Tuning a minibinder against a nuclear transport factor 2 family protein

The starting design is a 94-residue helical minibinder that lays its first two helices against a nuclear transport factor 2 family protein from a Chloroflexia bacterium. All structures and binding effects here are computed rather than measured, and may be mistaken.

Target sequence: MAALNPSDVARAWWRAIDRADFDAAILLMAPETVIDWPLSNERMASPEMWKEVNAHYPGRWSASVRSVVAEDTSVVTRTDVSDGSITVLAISFFTVENGLITNLIEYWPEPYAPPAGRSQWTVPISPIPAD

Starting design: DSSSKFNLKKAERIAKYIQRLLEGGMSEDDYEFLKIVYRILKVALEEIEEESSNSDNPDDPDTKRNMRIIELFMEVIKEMIDEYEEEQEEERRR

Predicted complex (target, then binder):
């Protein structure tokens, strides 16, 4: 029987989100899991609250995992989340114990224009994101 | 550590998911997902069995009931997985 890696759990969680199947996603979370969104200063105190937030979010969003880094119980994912018009980045820090997500801290950074005065030392990142 | 213990809320989530698939059918994504859920339940069962064997109260009725509930979910999920695999094998032969 193959071992259940924490990275497999995180990938399965994102696959469920990609399908907009939030009921499936919370099957992978311990009932007492807290989900924090620090950049908006929001805490969802349970998977059910997380499900309600996502189920009531406007639009249809797909998710594609760009990279996964995992060590022991810690998993970090970078995931492209898109509604077909825009793509945003999620940077998610999971604690996974015994096959279940027990904690999640997730950053949703907003793009911004570069400040003036430094463009002589930069070039644009590729139009197709590479990691 | 105790965050992984089986409880009523987890059982309700699993039962609802199973019911939805039985009523509405399974996609390949659901099939792959059920295999993960099966592994999670197996780990949970092994942990409860280990804790029970080391406990001062190894015959606790609540623990035995939870173990039996997990076993039943695993049996149903295994049947769903097996049926899906059989259907896919039949489709390949045609």
């Amino acid at each position: 029987m193959a071992a259940l890696n924490p990275s497999d759990v995180a990938r399965a969680w994102w696959r469920a989100i990609d399908r907009a199947d939030f009921d499936a996603a919370i099957l992978l979370m311990a009932p007492e899991t807290v989900i924090d969104w620090p950049l908006s200063n929001e805490r969802m105190a349970s998977p059910e609250m997380w499900k309600e937030v996502n189920a009531h979010y406007p639009g249809r969003w797909s998710a594609s995992v760009r990279s996964v880094v995992a060590e022991d119980t810690s998993v970090v994912t970078r995931t492209d989340v898109s509604d077909g018009s825009i793509t945003v980045l999620a940077i998610s820090f999971f604690t996974v114990e015994n096959g279940l997500i027990t904690n999640l801290i997730e950053y949703w950074p907003e793009p911004y224009a570069p400040p003036a005065g430094r463009s002589q030392w930069t070039v644009p990142i590729s139009p197709i994101p590479a990691d | 550590d105790s965050s992984s213990k089986f409880n009523l809320k987890k059982a309700e989530r699993i039962a609802k998911y199973i019911q939805r698939l039985l009523e509405g059918g399974m996609s390949e994504d659901d099939y792959e997902f059920l295999k993960i859920v099966y592994r999670i339940l197996k780990v949970a069962l092994e942990e409860i069995e280990e804790e029970s064997s080391n406990s001062d109260n190894p015959d606790d009725p609540d623990t035995k009931r939870n173990m039996r509930i997990i076993e039943l979910f695993m049996e149903v999920i295994k049947e769903m997985i097996d049926e899906y695999e059989e259907e896919q094998e039949e489709e390949r032969r045609r």

From the binder's first helix, Arg13 and Arg20 form salt bridges with target Glu48 and Asp21, respectively, while Tyr17 rests on target Ala24 and Leu27. From the second, Phe33 and Ile40 cover a hydrophobic surface that includes target Leu4, Leu28 and Leu100. Each trial mutates the best design so far, called the parent sequence, and is compared with it.

What does N7R do in the binder's opening loop? It comes out far behind in the prediction. Binder Asn7 only grazes target Pro31, yet with arginine there the binder cannot be placed reliably. So faint a contact does not explain the loss.

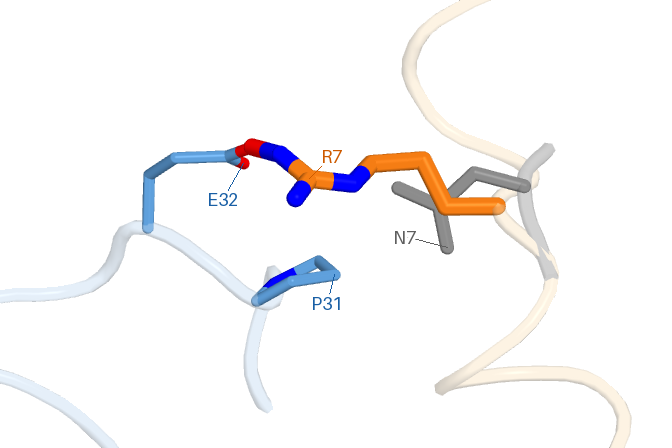
N7R near target Pro31 and Glu32, with the old side chain gray, the new one orange and target residues blue. Only one of the repeated predictions is pictured each time, with dashes for its possible hydrogen bonds; the text follows the consensus of the predictions, so the two can differ.

How does the first helix take Y17W+R20H? The pair falls far behind, with no dependable model of the complex. Tryptophan may be too bulky for the tyrosine's place on target Ala24 and Leu27, and a mostly neutral histidine is unlikely to keep the salt bridge to target Asp21. Either could be responsible.

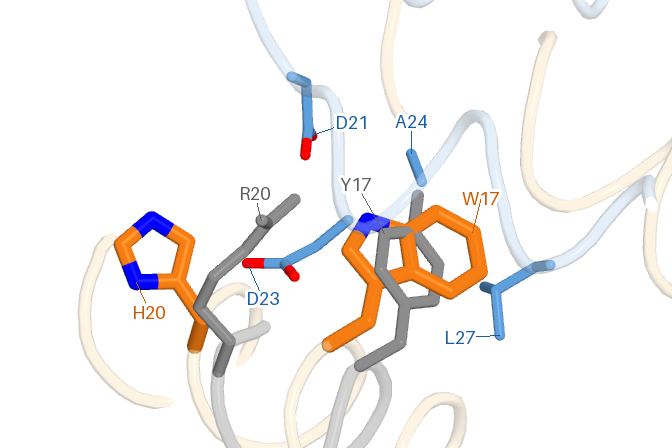
Y17W+R20H beside target Asp21, Asp23, Ala24 and Leu27.

What about I40Y, in the second helix? The prediction puts it behind the parent sequence. Binder Ile40 fits among target Leu4, Gly99 and Leu100. A long ring with a polar tip may not suit that hydrophobic spot, although the variant's placement is too uncertain to show it.

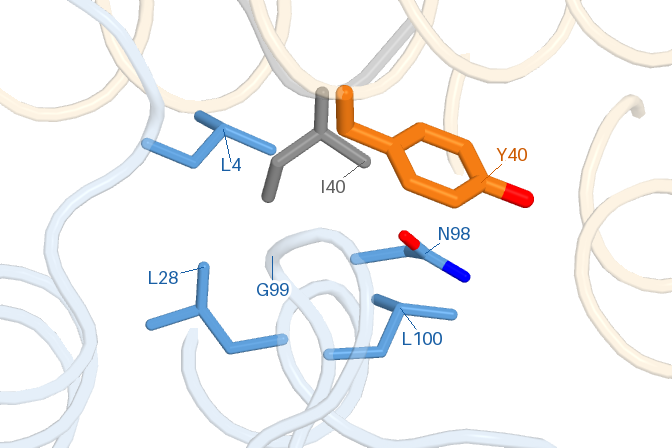
I40Y among target Leu4, Leu28, Gly99 and Leu100.

What happens with E47A, farther along that helix? It comes out ahead and becomes the parent sequence. Binder Glu47 lies against target Asn98 and hydrogen-bonds to it, whereas alanine makes no lasting contact. Perhaps that bond does not repay the cost of drawing a charged group out of water.

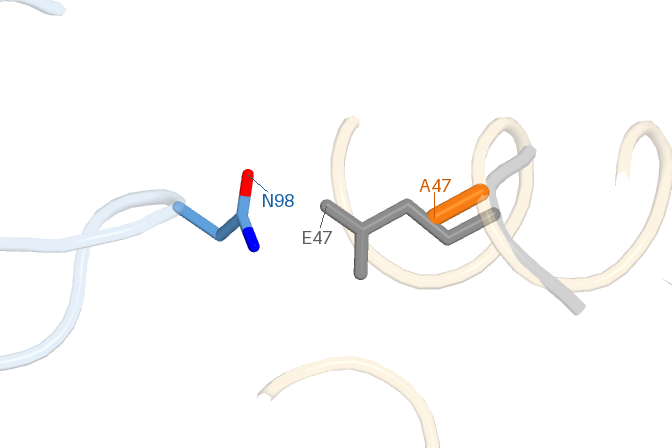
E47A next to target Asn98.

How does K5Y+D30E compare? This pair moves ahead in the prediction, and both mutations are kept. In the binder's loop, Lys5 only brushes target Pro31, while Tyr5 settles against target Asn98. In its second helix, Glu30 leaves a negative charge near target Asp21, just as Asp30 does.

Elsewhere, binder Phe33 gains target Ala12, while binder Lys10 and Asp29 lose their packing against target Leu100 and Arg19, respectively. The tyrosine's broad ring is a plausible source of the gain, but it is not tested alone.

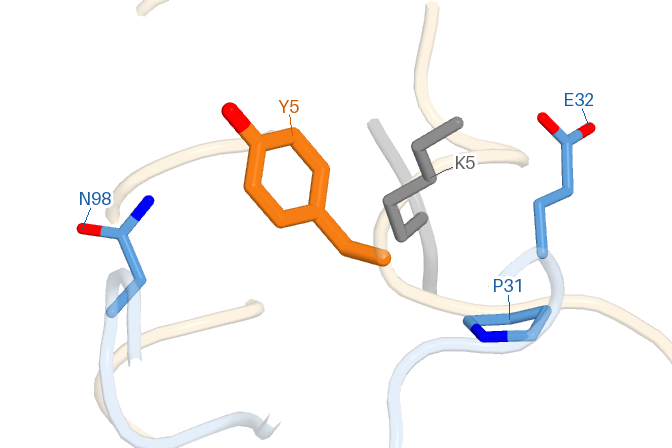
K5Y with target Pro31, Glu32 and Asn98.

Where does F33H+E89R land? It lands ahead, and both mutations join the parent sequence. Binder Phe33 touches target Ala12, Ala24, Leu27 and Leu28. The smaller His33 keeps Ala24 and Leu28 and hydrogen-bonds to the Ala24 backbone, which a phenyl ring cannot do in the same way. Binder Val37 now meets target Leu27, and binder Asp29 returns to target Arg19. Position 89, in the binder's third helix, has no steady contact before or after, so histidine is the likelier contributor, though this is unproven.

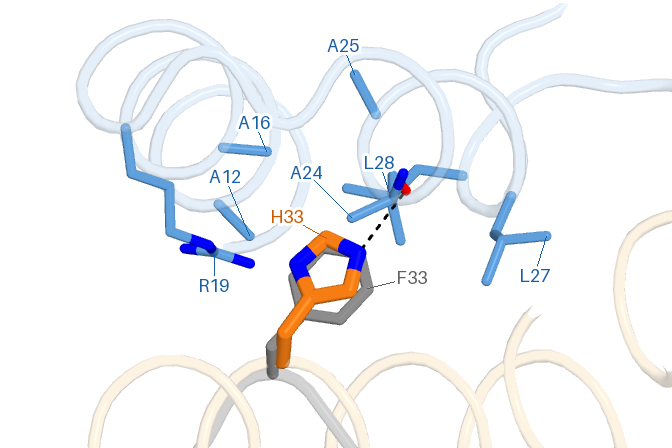
F33H among target Ala12, Ala24, Leu27 and Leu28.

And H33V, at the same position? Valine comes out behind histidine. It cannot make the side-chain hydrogen bond to target Ala24 and only skims the surrounding residues, while binder Ile40 loses target Leu4 and Leu28. New contacts, including a salt bridge from binder Asp29 to target Arg19, apparently do not compensate.

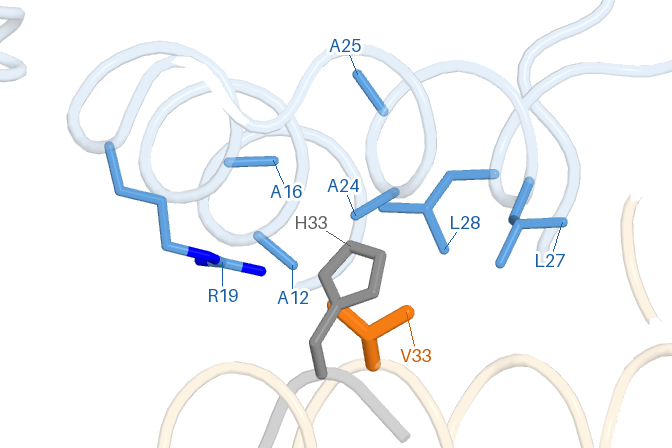
H33V facing target Arg19, Ala24, Leu27 and Leu28.

What follows from K10L+R39N? The prediction is about level, and the parent sequence stays. Binder Lys10 hydrogen-bonds to the backbone of target Leu27 and Met29, which leucine merely brushes. At binder position 39, asparagine trades a backbone bond with target Ala3 for one with Ala2, keeps target Leu4 and adds Met1. Binder Arg13 also gains backbone bonds to target Ile26 and Met29, so gains may offset losses.

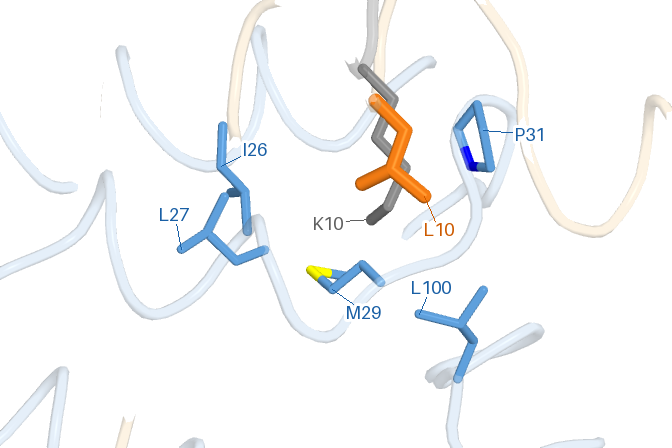
K10L near target Leu27, Met29, Pro31 and Leu100.

What does R39Q do by itself? It makes little predicted difference and is not kept. Glutamine gives up the bond to the backbone of target Ala3 but still lies on target Leu4, suggesting that this second-helix position can do without a positive charge.

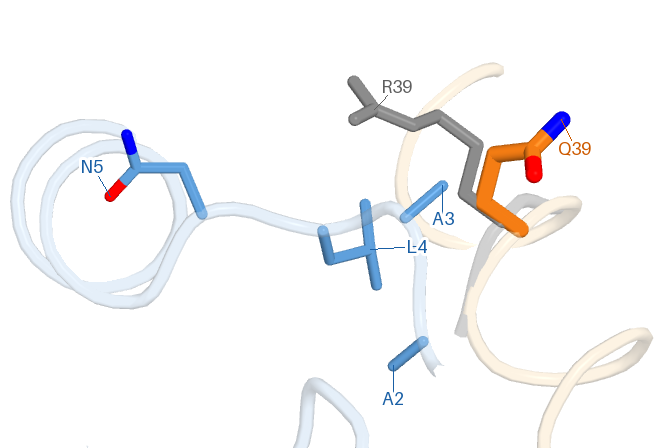
R39Q beside target Ala2, Ala3, Leu4 and Asn5.

How does I14S+E46Q fare? It comes out far behind, and no trustworthy placement emerges. Binder Ile14 scarcely reaches target Leu27, and binder Glu46 has no steady target partner, so the contacts offer little explanation. A small polar serine might weaken the binder's own helix packing, but the two mutations are not separated.

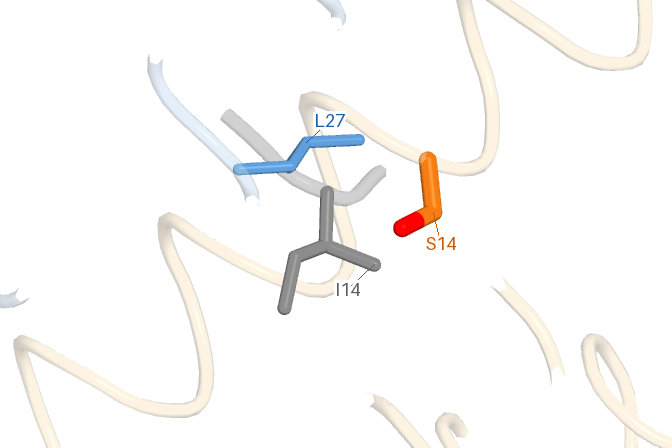
I14S near target Leu27.

What is the effect of S3V+K9N+R20Y? The variant trails the parent sequence by a wide margin. Binder Tyr20 finds nothing to replace the arginine's salt bridge with target Asp21, binder Asn9 only grazes target Glu48 where lysine rested against it, and the loop's Val3 is as loosely engaged as serine. The whole binder shifts, taking its Tyr5 off target Asn98 and its Ile40 off target Leu28. Both trials that replace Arg20 fare badly, which suggests its charge matters, though neither isolates it.

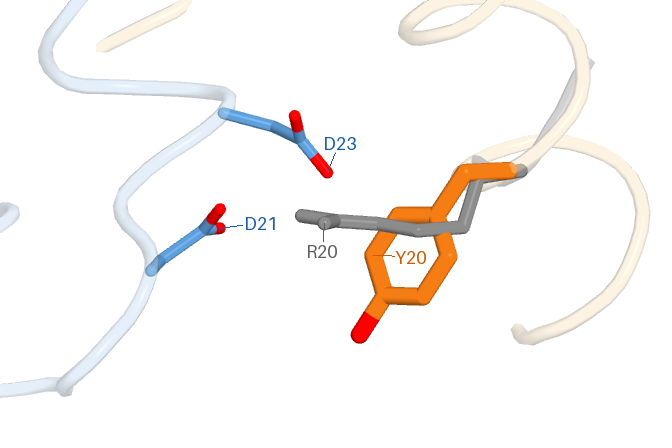
R20Y opposite target Asp21 and Asp23.

How does the second helix respond to I40L+K42V? The result is roughly a tie, and neither mutation is carried forward. Binder Leu40 meets the same target residues as isoleucine, namely Leu4, Leu28, Gly99 and Leu100, and binder Val42 stays on target Met1. Although a few contacts change elsewhere, this spot seems to accept a similarly sized aliphatic side chain more readily than tyrosine.

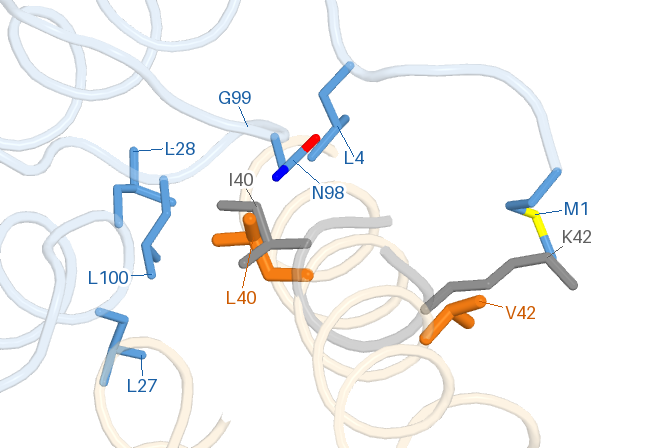
I40L+K42V with target Met1, Leu4, Leu28, Gly99 and Leu100.

What comes of K9E+H33E+R39Q? It ends far behind in the prediction, without a reliable bound arrangement. Since R39Q alone is neutral, suspicion falls on the glutamates. Binder Glu9 would put a negative charge near target Glu48, and binder Glu33 would put one against the nonpolar side chains of target Ala24 and Leu28.

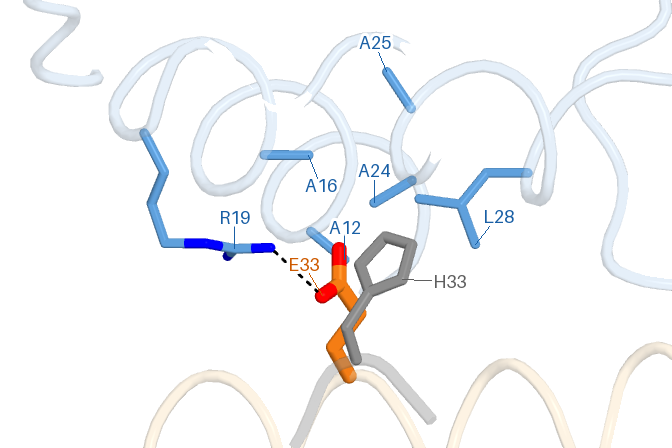
H33E among target Ala12, Arg19, Ala24 and Leu28.

Where does N7M+V43L stand? It stands far behind, and the model cannot settle on how it docks. In the parent sequence, Asn7 rests on target Pro31 and Val43 on target Asn98, and longer side chains may crowd either place. Both variants that replace Asn7 lose heavily, but Leu43 could share the blame here.

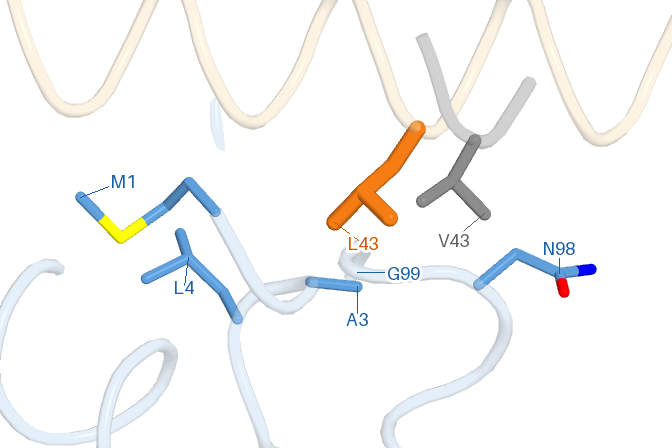
V43L near target Leu4, Asn98 and Gly99.

What does S3K+K10L+R39Q bring? It comes out ahead, and all three mutations enter the parent sequence. Where binder Ser3 hardly reaches target Pro31, Lys3 makes a backbone hydrogen bond with target Asn98. Binder Leu10 drops the lysine's hydrogen bonds but lies against the nonpolar ring of target Pro31, and binder Gln39 keeps target Leu4.

Meanwhile binder Tyr5 leaves target Asn98 for Ala30 and Glu97, hydrogen-bonding to the latter. R39Q is level alone, as is K10L alongside R39N, so the rearranged loop may explain the gain, whether through S3K or through the combination.

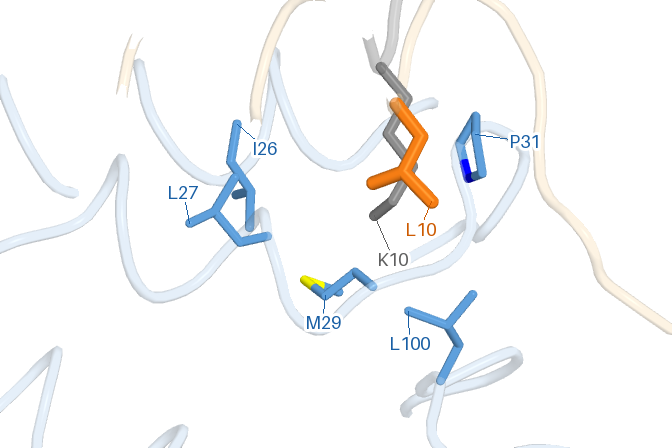
K10L alongside target Leu27, Met29, Pro31 and Leu100.

What about R13Y, in the first helix? This single mutation drops the design far behind. Binder Arg13 hydrogen-bonds to the backbone of target Ile26 and Met29, lies against Ile26 and Pro47, and pairs with Glu48. The variant has no convincing placement, probably because tyrosine supplies neither the charge nor the spread of hydrogen-bond donors.

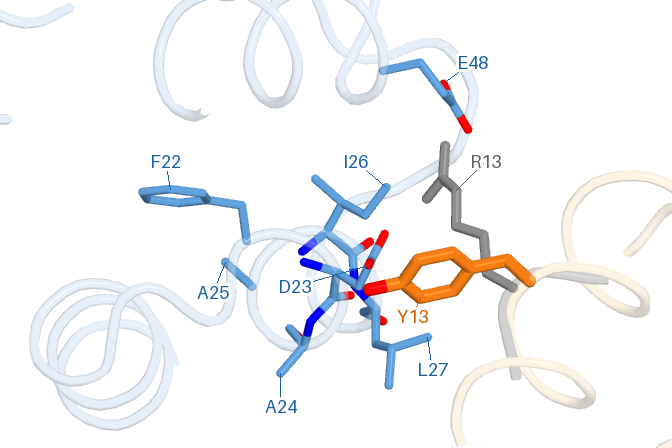
R13Y, laid onto the earlier design's pose, near target Ile26, Leu27 and Glu48.

How does S4N+D29N turn out? It finishes about even, leaving the parent sequence unchanged. Binder position 4 goes from faint contact with target Asn98 and Leu100 to no steady contact. Binder Asn29 rests on target Arg19 just as aspartate does, so a negative charge there appears dispensable.

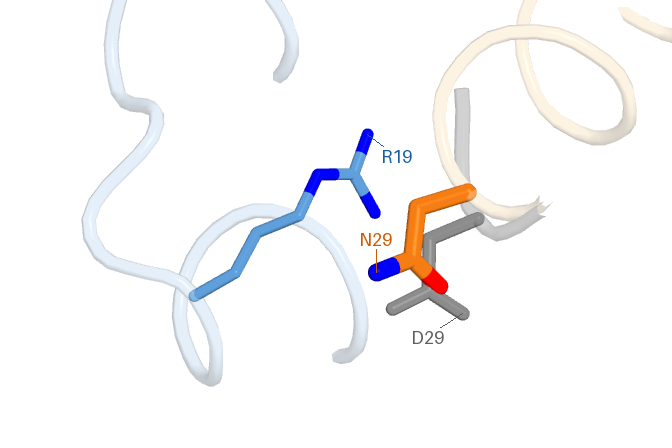
D29N beside target Arg19.

What does Y17L change? The prediction places it far behind. Binder Leu17 keeps target Leu27 but loses Ala24, and the binder's loop loses the Lys3 bond to target Asn98 and the Tyr5 contacts with target Ala30 and Glu97. The flat tyrosine ring may help seat the whole helix. Its particular shape could matter too, since the earlier pair containing tryptophan also falls far behind.

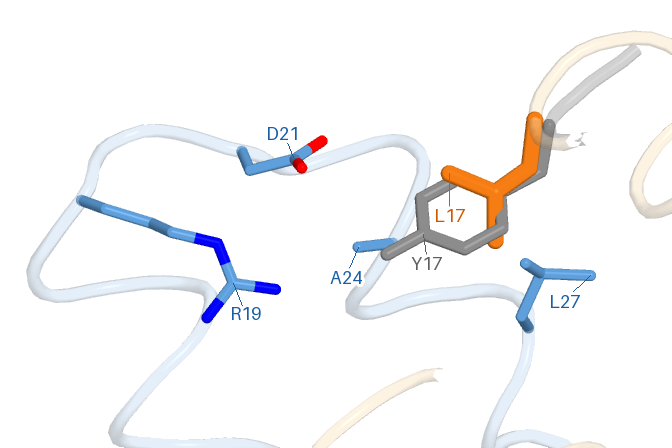
Y17L with target Asp21, Ala24 and Leu27.

How does A44Q do in the second helix? It comes out ahead in the prediction and is kept. Binder Ala44 has no steady contact, whereas glutamine reaches across to lie on target Leu100 and hydrogen-bond to the backbone of target Asn98. Its length and neutral amide probably suit a place where a hydrophobic side chain adjoins accessible backbone.

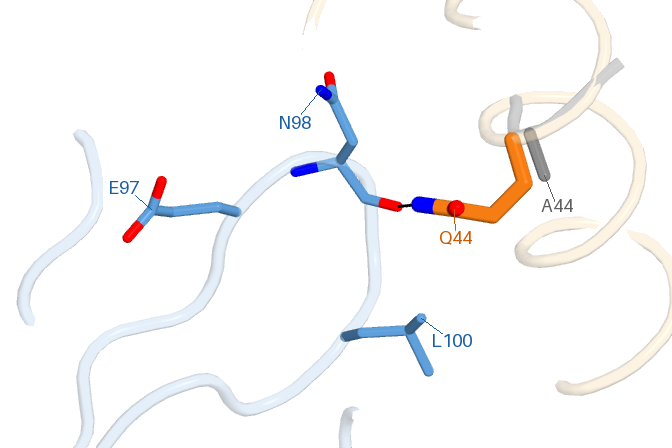
A44Q next to target Glu97, Asn98 and Leu100.

That variant is the best design overall. It carries S3K+K5Y+K10L+D30E+F33H+R39Q+A44Q+E47A+E89R and comes out far ahead of the starting design, with a confidently predicted interface.

Final design: DSKSYFNLKLAERIAKYIQRLLEGGMSEDEYEHLKIVYQILKVQLEAIEEESSNSDNPDDPDTKRNMRIIELFMEVIKEMIDEYEEEQREERRR

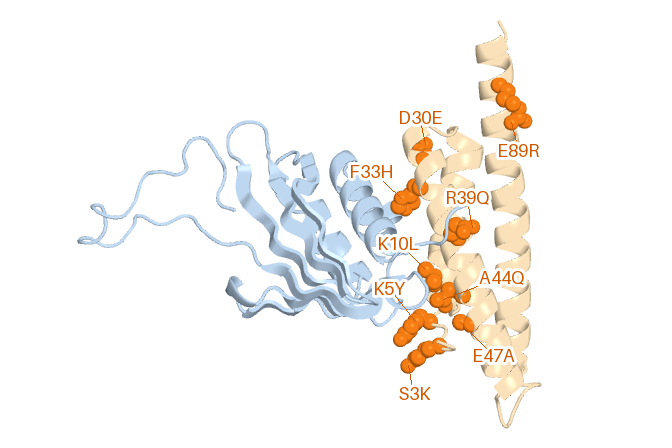
The final complex, with the target pale blue, the binder pale orange and side chains that differ from the start as orange spheres.

Against this target, the predictions favor a binder that covers the hydrophobic surface of target Leu4, Ala24, Leu27, Leu28 and Leu100 while hydrogen-bonding to nearby backbone. On the binder's first helix, the clearest preferences are arginine at 13, for target Glu48 and the backbone of Ile26 and Met29, and tyrosine at 17. Arginine at 20, opposite target Asp21, also appears favored, on evidence from combined mutations.

On the second helix, they favor histidine at 33 to pack and hydrogen-bond at once, isoleucine or leucine at 40, glutamine at 44, and alanine over glutamate at 47. Binder positions 29 and 39 tolerate neutral amides. Near the binder's N-terminus, they favor keeping Asn7, along with Lys3, Tyr5 and Leu10, although none of those three is tested alone.

The predictions argue against arginine at binder position 7, tyrosine at 13 or 40, leucine at 17 and valine at 33. Less certainly, they also disfavor serine at 14 and new negative charges facing target Glu48 or the hydrophobic surface.